# Substitutions in an antibody Fv directed against a DUF4440 protein

The target was a DUF4440 domain-containing protein from Pseudomonadota.

Target sequence: MNAIIIPSLSLLLSLEEGVWRAFVAGDADADAALLDDDFVGVYASGFSNRDEHVAPLRAGPAAVRYQLDQARLVWAAPGAGLLSYRAQWLRPNAEQEETMYISSLWLRRDGRWRNLFSQDTPVP

Starting Fv, numbered sequentially along each chain: VH: EVQLVESGGGLVQPGGSLRLSCAASGYTFDDDLMNWVRQAPGKGLEWMGWINTLSGYTIYADSVKGRFTFSLDTSKSTAYLQMNSLRAEDTAVYYCAREKSLRGLDYWGQGTLVTVSS VL: DIQMTQSPSSLSASVGDRVTITCKASQNINNFLAWYQQKPGKAPKALIYSASTLQSGVPYRFSGSGSGTDFTLTISSLQPEDFATYYCQQTLSRRETFGQGTKVEIK

Predicted starting complex, target first:
């Protein structure tokens, strides 16, 4: 039914901000709701699945503030979109902001958008 | 449009307590940092800390840590500043200021004066 | 804490002058710097964030530059309404800090 929707940049960025809001709130259920069952995260620490992405939020927030900018729609098709952007953010125990460049693949399944893949490129 | 209104300032004796309010309107009060900034008469701006309006996470400047507490009532779109053990050097105009992400303190209240004297 | 030092503390200028205010951080803050304008008896007003990005509604005669430790606010042609005190602020650290201010006065 909704497989013909080609996502806009603003839609994908809004979805991505949903994940970041879950990080700020420490809301494991909100994070899980945005991830596909087959989610793969690629991080400096290694690969992550959906449960591993969600689990740290049960101990509290993963971010205390964030800003997303320089967003671009790298690729879009019916029911799928690849978003890339820059994030600047502060971890709960960090003294200073971190900068990362992030790519996220979103899929529409069963009338909902789900994050299937995310990869972080940290800026040293 | 976006408005921040401080209230609760006044005259208080050293060692006393006072609670300031910052009522927000014109935007969704659940995705920003509410900063408190004070300015002593004839002096510059002093950052006091912030509270994240979504999580309640707080950061305090060393000068007020332990004596001042930030809190929220999200049903009223209001941030609070509880000041205890007040000292003469706490005499200042107190501002609340919204920080949306890292885009600076884009909206400020008009300030409320707190005077600590005998 | 990251210390922010503004120069000069005050200056006198005439309408139409180019005014330059500097802000120096005690350590590398990349571009995590904002500028504010405050007129007597008023709350501060945001001018610039991320070192060089103008806030909405701020006149183009204001510009910011710099990265790392050295930052500059420039007013290309001073107007009567620009006589005010200007503050920089770093936002890299969890404990944000302001510079001490630069007062711009009419000559």
């Amino acid at each position: 039914m909704n497989a013909i929707i080609i996502p806009s940049l603003s839609l994908l960025l809004s979805l991505e901000e949903g994940v970041w809001r879950a990080f700020v709130a420490g809301d494991a259920d909100a994070d899980a709701a945005l991830l596909d069952d087959d989610f793969v995260g690629v991080y400096a620490s290694g690969f992550s699945n959906r449960d591993e992405h969600v689990a740290p939020l049960r101990a509290g927030p993963a971010a205390v503030r964030y800003q997303l900018d320089q967003a671009r729609l790298v690729w879009a098709a019916p029911g799928a979109g690849l978003l890339s952007y820059r994030a600047q953010w502060l971890r709960p125990n960090a003294e200073q902001e971190e900068t990362m460049y992030i790519s996220s693949l979103w899929l529409r399944r069963d009338g909902r958008w789900r994050n299937l893949f995310s990869q972080d490129t940290p800026v040293p | 449009e976006v408005q921040l209104v401080e209230s609760g300032g006044g005259l208080v004796q050293p060692g006393g307590s006072l609670r300031l309010s910052c009522a927000a309107s014109g935007y969704t009060f659940d995705d920003d940092l509410m900063n408190w900034v004070r300015q002593a008469p004839g002096k510059g701006l002093e950052w006091m800390g912030w509270i994240n309006t979504l999580s309640g996470y707080t950061i305090y400047a060393d000068s007020v840590k332990g004596r001042f507490t930030f809190s929220l009532d999200t049903s009223k779109s209001t941030a609070y500043l509880q000041m205890n053990s007040l000292r003469a050097e706490d005499t200042a105009v107190y501002y609340c200021a919204r920080e949306k992400s890292l885009r600076g303190l884009d909206y400020w209240g008009q300030g409320t004066l707190v005077t600590v004297s005998s | 804490d990251i210390q922010m030092t503004q120069s000069p503390s005050s200056l006198s200028a005439s309408v139409g002058d180019r005014v330059t205010i500097t802000c120096k951080a005690s350590q590398n803050i990349n571009n995590f710097l904002a500028w504010y304008q405050q007129k007597p008896g008023k709350a501060p007003k945001a001018l610039i964030y991320s070192a060089s990005t103008l806030q909405s509604g701020v006149p183009y005669r204001f510009s910011g530059s710099g990265s790392g430790t050295d930052f500059t606010l420039t007013i290309s042609s001073l107007q009567p309404e620009d006589f005010a005190t200007y503050y920089c602020q770093q936002t890299l650290s969890r404990r944000e800090t302001f510079g001490q201010g630069t007062k711009v006065e009419i000559k």

All structures and binding effects described here were predicted by computation rather than measured.

## 1. Heavy-chain S55K and S101Y

Introduced into the starting design, heavy-chain S55K and S101Y were predicted to weaken binding greatly. Ser55 had rested against target Val24, while Ser101 had contacted target Gln67 and hydrogen-bonded to the Tyr66 backbone. The mutant could not be placed reliably on the target, so crowding by the larger side chains was only a possible explanation.

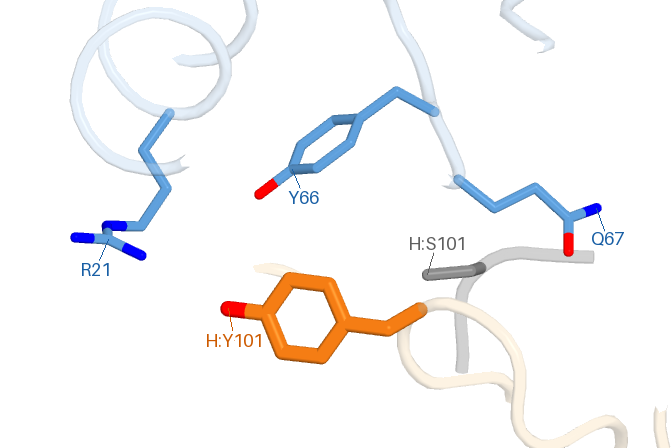
Heavy-chain S101Y near target Arg21, Tyr66 and Gln67, with the old side chain in gray, the new one in orange and target residues in blue. In every panel, a dashed line is a polar contact in that particular model; a bond that most other predictions lack is treated as absent in the text.

## 2. Heavy-chain S55R and S101A; light-chain F32L and R95S

Heavy-chain S55R and S101A with light-chain F32L and R95S were predicted to be strongly deleterious. Alanine lacked the hydroxyl of Ser101, and leucine removed the ring that Phe32 had laid against target Gln88 and Glu97. Arg95 had made no stable contact. No dependable complex emerged to show which change mattered.

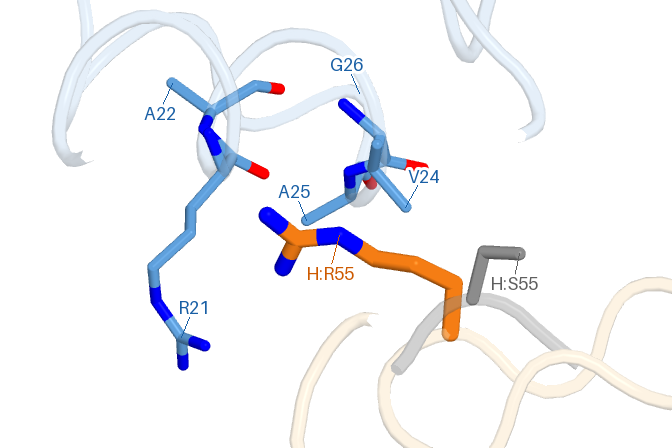
Heavy-chain S55R, superimposed on the earlier design's pose, near target Arg21, Val24 and Ala25.

## 3. Heavy-chain D30N, L102F and R103Q; light-chain L92Y

The modelled interaction became much weaker with heavy-chain D30N, L102F and R103Q plus light-chain L92Y. Asp30 had formed a salt bridge with target Arg21, which neutral asparagine could not reproduce. Leu102 had nestled among target Arg65, Gln67, Gln88 and Glu97, where a rigid ring may have fitted poorly. The mutant's binding mode remained uncertain.

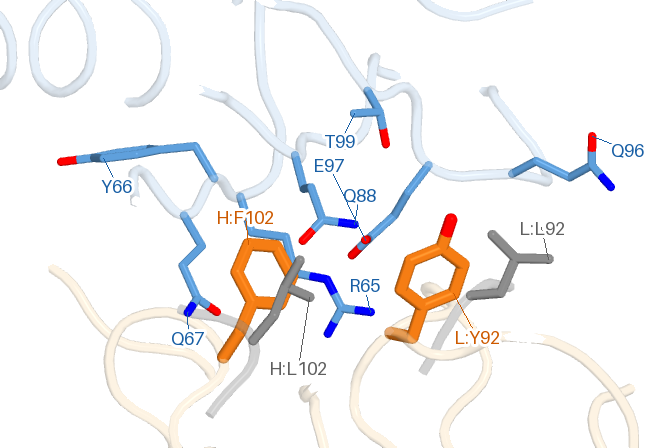
Heavy-chain L102F and light-chain L92Y with target Arg65, Gln67, Gln88, Gln96 and Glu97.

## 4. Heavy-chain Y57F and S101G; light-chain L92R and R94K

Heavy-chain Y57F and S101G with light-chain L92R and R94K were predicted to strengthen binding, and this mutant became the current lead. Lys94 gave up arginine's hydrogen bonds to the target backbone at Pro92 and Ala94 but gained a salt bridge with Glu95. Arg92 lost leucine's packing yet kept the main-chain hydrogen bond with target Glu97.

Phe57 still lay against target Val64 and Pro92, without tyrosine's hydrogen bond, and Gly101 lost serine's bond to target Tyr66. Better charge pairing with the acidic target loop may have outweighed these losses, although no substitution was tested alone.

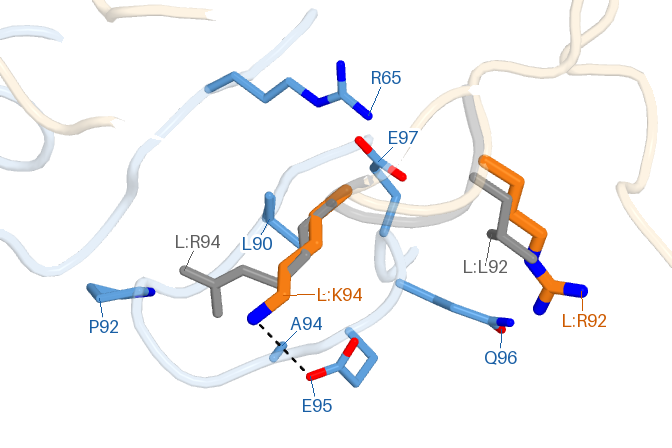
Light-chain R94K and L92R with target Leu90, Pro92, Glu95, Gln96 and Glu97.

## 5. Heavy-chain S55W; light-chain R95Y

Adding heavy-chain S55W and light-chain R95Y to the current lead was expected to hurt considerably. Tryptophan may have been too bulky for the serine's place beside target Val24. Arg95 had only grazed target Glu95, though its charge may have suited that acidic neighbor. The complex was too uncertain to separate these possibilities.

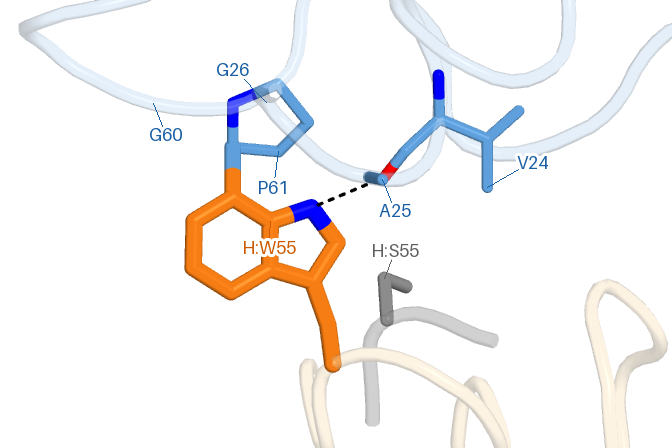
Heavy-chain S55W with target Val24, Ala25 and Pro61.

## 6. Heavy-chain D31N and K100Y

Heavy-chain D31N and K100Y were predicted to be beneficial, and both were carried forward. Asn31 preserved the hydrogen bond to target Tyr66, as an amide can, but lost the packing and salt bridge with Arg21. Tyr100, like the lysine before it, merely brushed target Gln67. These contacts did not explain the gain, but they suggested that position 31 did not need a charge.

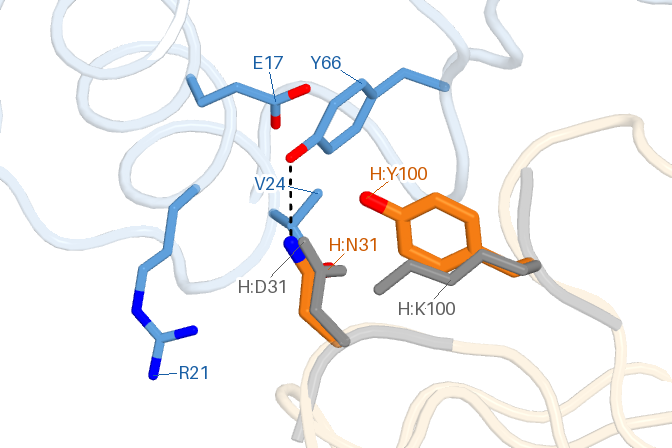
Heavy-chain D31N and K100Y with target Glu17, Arg21, Val24 and Tyr66.

## 7. Heavy-chain S55T and Y100S

With heavy-chain S55T and Y100S, the modelled interaction grew far weaker than that of the current lead. Threonine added just a methyl group beside target Val24, and serine removed a ring in marginal contact with target Gln67, yet no reliable pose remained. Position 55 may have been sensitive to branching, or Tyr100 may have supported its own loop.

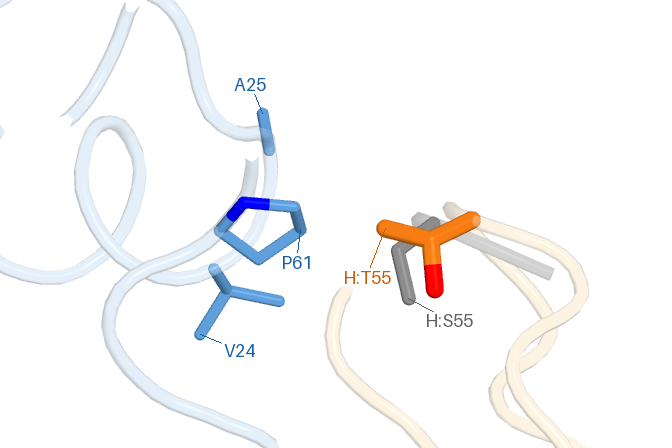
Heavy-chain S55T with target Val24, Ala25 and Pro61.

## 8. Heavy-chain N52Y and F57T; light-chain N31R and K94N

Heavy-chain N52Y and F57T, combined with light-chain N31R and K94N, were predicted to weaken binding sharply. They removed the Asn52 amide that had bonded to the target Val64 backbone, the Phe57 ring covering Val64 and Pro92, and the Lys94 charge paired with target Glu95. Any of these losses could have contributed, and the mutant's contacts were unresolved.

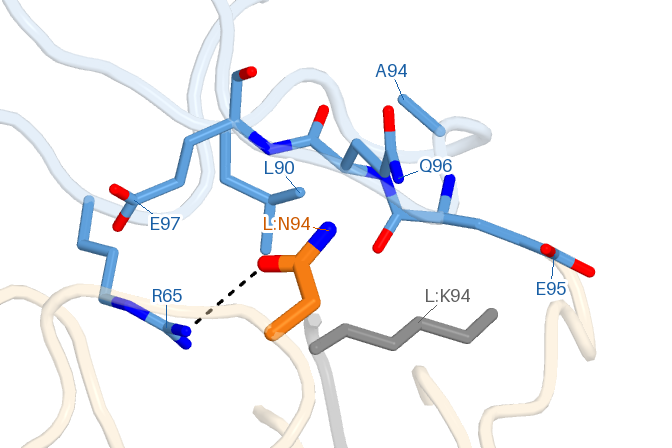
Light-chain K94N with target Arg65, Leu90 and Glu95.

## 9. Heavy-chain L33E and G101Y

Heavy-chain L33E and G101Y were predicted to be deleterious. Locally the changes looked attractive: Glu33 added a salt bridge to target Arg65, heavy-chain Trp50 gained contact with that arginine, and Tyr101 leaned on target Tyr66 and Gln67. However, heavy-chain Phe57 lost touch with target Pro92, and heavy-chain Leu102 lost its backbone hydrogen bond to Gln67. Those losses, or the cost of stripping water from glutamate, may have exceeded the gains.

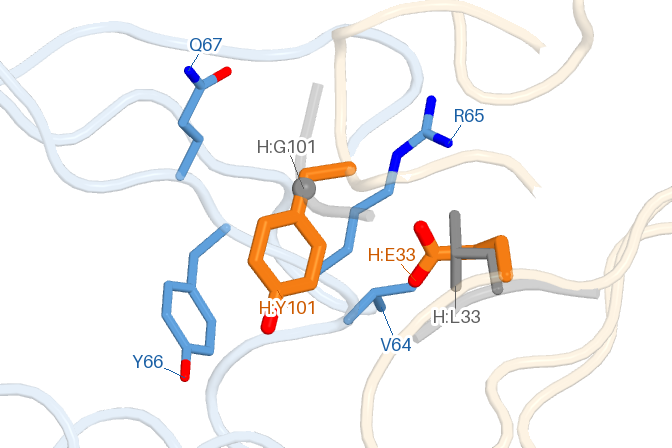
Heavy-chain G101Y and L33E with target Val64, Arg65, Tyr66 and Gln67.

## 10. Heavy-chain L54Y and S55T; light-chain F32L and R92L

Binding was predicted to weaken markedly with heavy-chain L54Y and S55T plus light-chain F32L and R92L. Leu54 had fitted against Arg21, Val24 and Ala25 on the target helix, where tyrosine may have been too large. Leucine at 92 could not reproduce arginine's hydrogen bond to target Gln96. No trustworthy pose was obtained, as in the earlier mutants containing S55T or F32L.

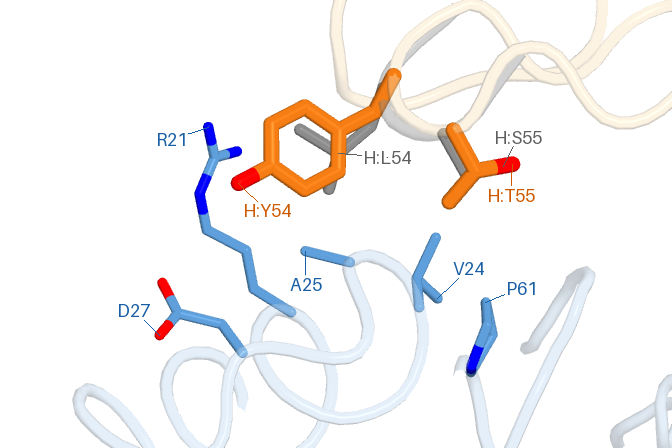
Heavy-chain L54Y and S55T, superimposed on the earlier design's pose, near target Arg21, Val24 and Ala25.

## 11. Heavy-chain D30W; light-chain K94Y

Heavy-chain D30W and light-chain K94Y were expected to hurt severely. Asp30 had paired with target Arg21 and Lys94 with target Glu95, and neutral aromatic residues could sustain neither salt bridge. Lost charge complementarity was a plausible cause, although the new arrangement could not be established.

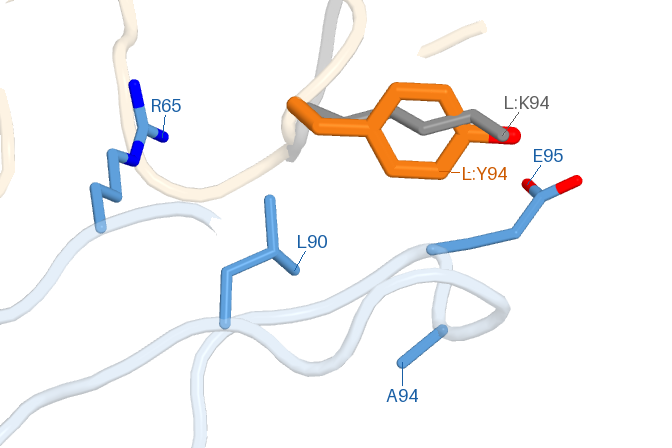
Light-chain K94Y with target Arg65, Leu90, Ala94 and Glu95.

## 12. Heavy-chain D30E, N52Y and F57Y; light-chain S93D

Heavy-chain D30E, N52Y and F57Y with light-chain S93D were predicted to be highly deleterious. Glu30 kept its charge and Tyr57 restored a starting residue. Tyr52, however, again replaced the amide bonded to target Val64, and Asp93 brought negative charge toward target Glu95 and Glu97. Without a well-defined complex, crowding and repulsion remained conjectures.

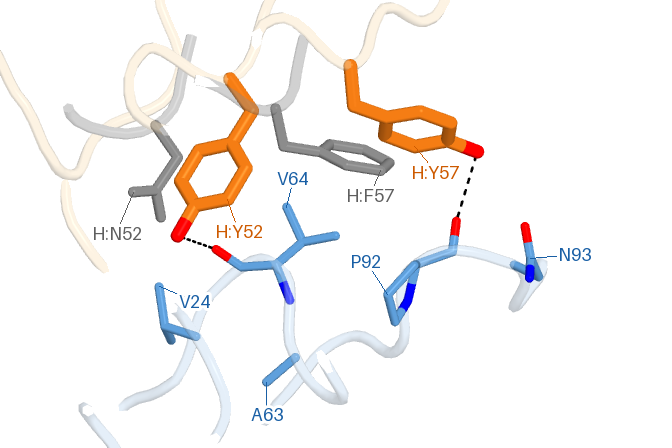
Heavy-chain N52Y and F57Y with target Val24, Val64 and Pro92.

## 13. Heavy-chain L33P and F57Y; light-chain R92Y and K94R

The modelled interaction became far weaker after heavy-chain L33P and F57Y and light-chain R92Y and K94R. The Fv shifted on the target, leaving Pro33 scarcely within reach of target Arg65 and Tyr57 away from target Pro92. Tyr92 lacked arginine's hydrogen bond to target Gln96, and heavy-chain Leu102 lost its bond to target Gln67.

Arg94 bonded to the target backbone at Asn93 and Ala94, but light-chain positions 94 and 95 both lost their salt bridges with Glu95. The new hydrogen bonds apparently did not compensate.

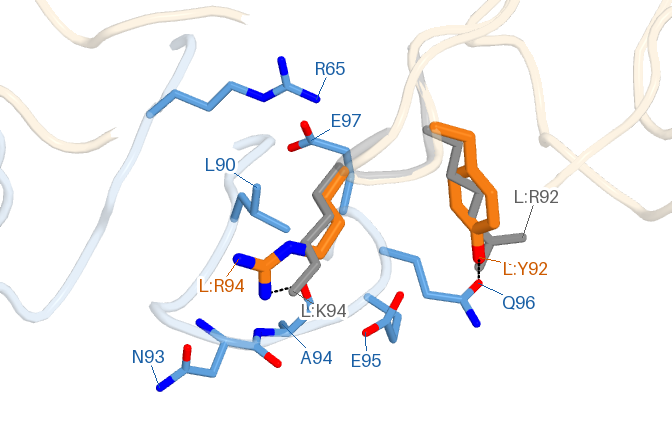
Light-chain K94R and R92Y with target Asn93, Ala94, Glu95, Gln96 and Glu97.

## 14. Light-chain S50T and R92K

Light-chain S50T and R92K were predicted to be neutral, and the current lead was retained. Neither residue at 50 engaged the target consistently. Lys92 kept the packing against target Gln96 and the main-chain pairing with Glu97, exchanging a hydrogen bond to Gln96 for one to the Glu97 backbone. Either long, basic side chain therefore seemed acceptable.

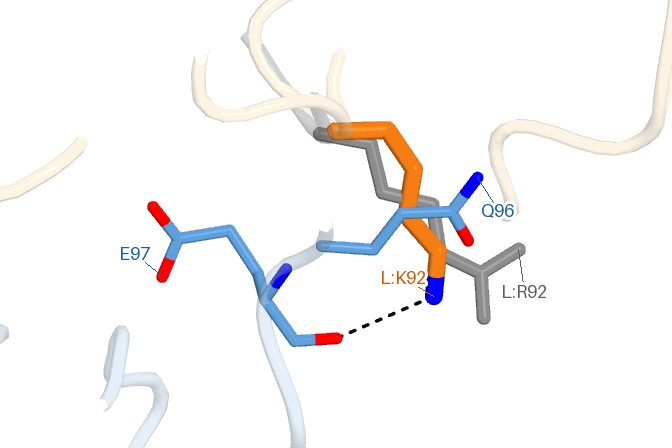
Light-chain R92K with target Gln96 and Glu97.

## 15. Heavy-chain L33S, W50K and S55D; light-chain F32V

Heavy-chain L33S, W50K and S55D with light-chain F32V were predicted to weaken binding drastically. Leu33, Trp50 and Phe32 had covered target strand residues including Val64, Arg65, Gln88 and Leu90. Smaller or charged replacements probably removed much of this packing, although no credible pose was available to confirm it.

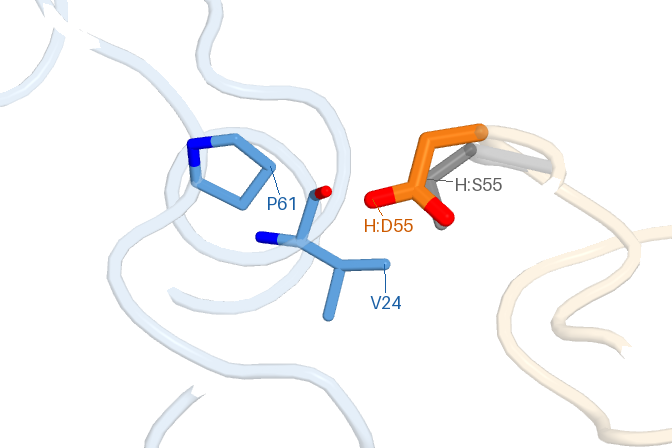
Heavy-chain S55D, superimposed on the earlier design's pose, near target Val24 and Pro61.

## 16. Heavy-chain L33Y and F57M; light-chain N31F and T91L

Heavy-chain L33Y and F57M with light-chain N31F and T91L were expected to hurt substantially. Tyr33 gained a hydrogen bond to the target Val64 backbone while heavy-chain Asn52 lost its own, suggesting competition for that site. Met57 did not reach target Pro92, and heavy-chain Trp50 parted from target Leu90. Leu91 kept its backbone bond to target Arg65, and Phe31 added packing against target Arg86 and Gln88, apparently to little avail.

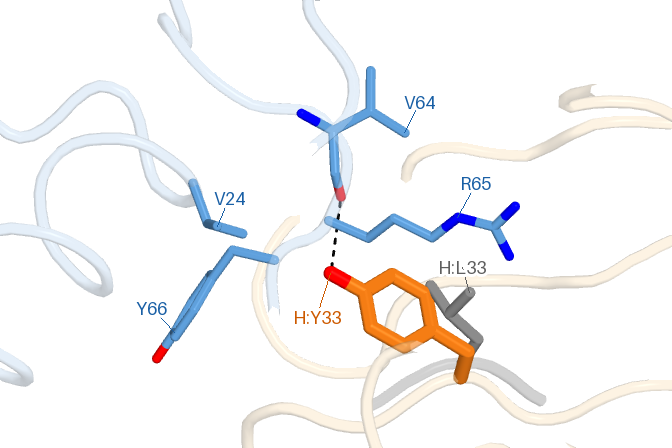
Heavy-chain L33Y with target Val24, Val64, Arg65 and Tyr66.

## 17. Heavy-chain N52Q and E99Q

The modelled interaction became stronger with heavy-chain N52Q and E99Q, and both were kept. Gln52, longer than asparagine by a methylene, retained the bond to the target Val64 backbone and also reached Val24.

Gln99 gave up the salt bridge to target Arg65, and light-chain Thr91 lost its backbone bond to that residue. In exchange, heavy-chain Trp50 packed against Arg65, the heavy-chain Gly101 backbone hydrogen-bonded to it, and heavy-chain Tyr100 settled against target Gln67. Closer packing may have repaid the lost charge pair, but the two substitutions were not tested separately.

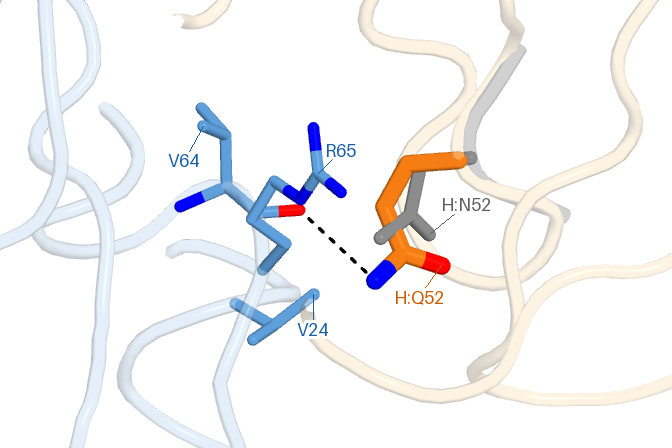
Heavy-chain N52Q with target Val24, Val64 and Arg65.

## The final design and the target's preferences

Mutant 17 was the best design overall and was predicted to bind far more strongly than the starting Fv. It carried heavy-chain D31N, N52Q, Y57F, E99Q, K100Y and S101G, together with light-chain L92R and R94K, and its interface was modelled with confidence.

Final Fv: VH: EVQLVESGGGLVQPGGSLRLSCAASGYTFDNDLMNWVRQAPGKGLEWMGWIQTLSGFTIYADSVKGRFTFSLDTSKSTAYLQMNSLRAEDTAVYYCARQYGLRGLDYWGQGTLVTVSS VL: DIQMTQSPSSLSASVGDRVTITCKASQNINNFLAWYQQKPGKAPKALIYSASTLQSGVPYRFSGSGSGTDFTLTISSLQPEDFATYYCQQTRSKRETFGQGTKVEIK

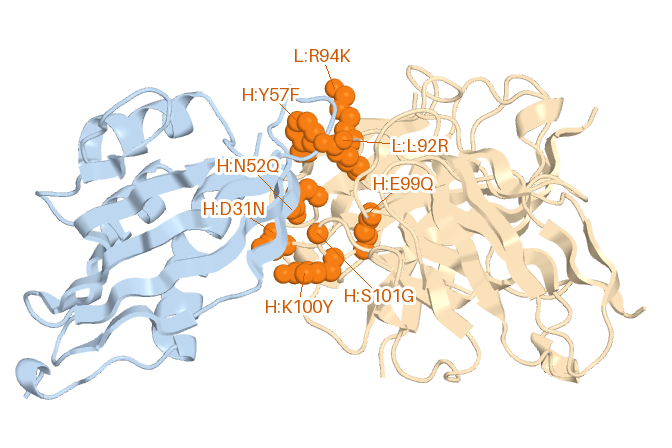
The whole final complex, with the target in pale blue, the Fv in pale orange and side chains that differ from the start as orange spheres.

At the target helix, the predictions favored heavy-chain Asp30 opposite Arg21, with aliphatic Leu54 and small Ser55 against target Val24. Every mutant that replaced Asp30 or Ser55, even conservatively, fared much worse, though each also carried other substitutions.

Along the target strands, they favored hydrophobic cover from heavy-chain Leu33, Trp50, Phe57 and Leu102 and from light-chain Phe32. Neutral amides suited heavy-chain positions 31 and 52, bonding to target Tyr66 and the Val64 backbone, while heavy-chain Gln99, Tyr100 and Gly101 suited the surface around target Arg65 and Gln67. Light-chain Glu96 still supplied Arg65 with an acidic partner.

At the acidic target loop, the predictions favored main-chain pairing with Glu95 and Glu97, supported by lysine at light-chain position 94 and arginine or lysine at 92. They disfavored combinations that removed positive charge or added negative charge there, shrank the aromatic residues covering the strands, or put bulky rings at heavy-chain positions 52, 54 or 55.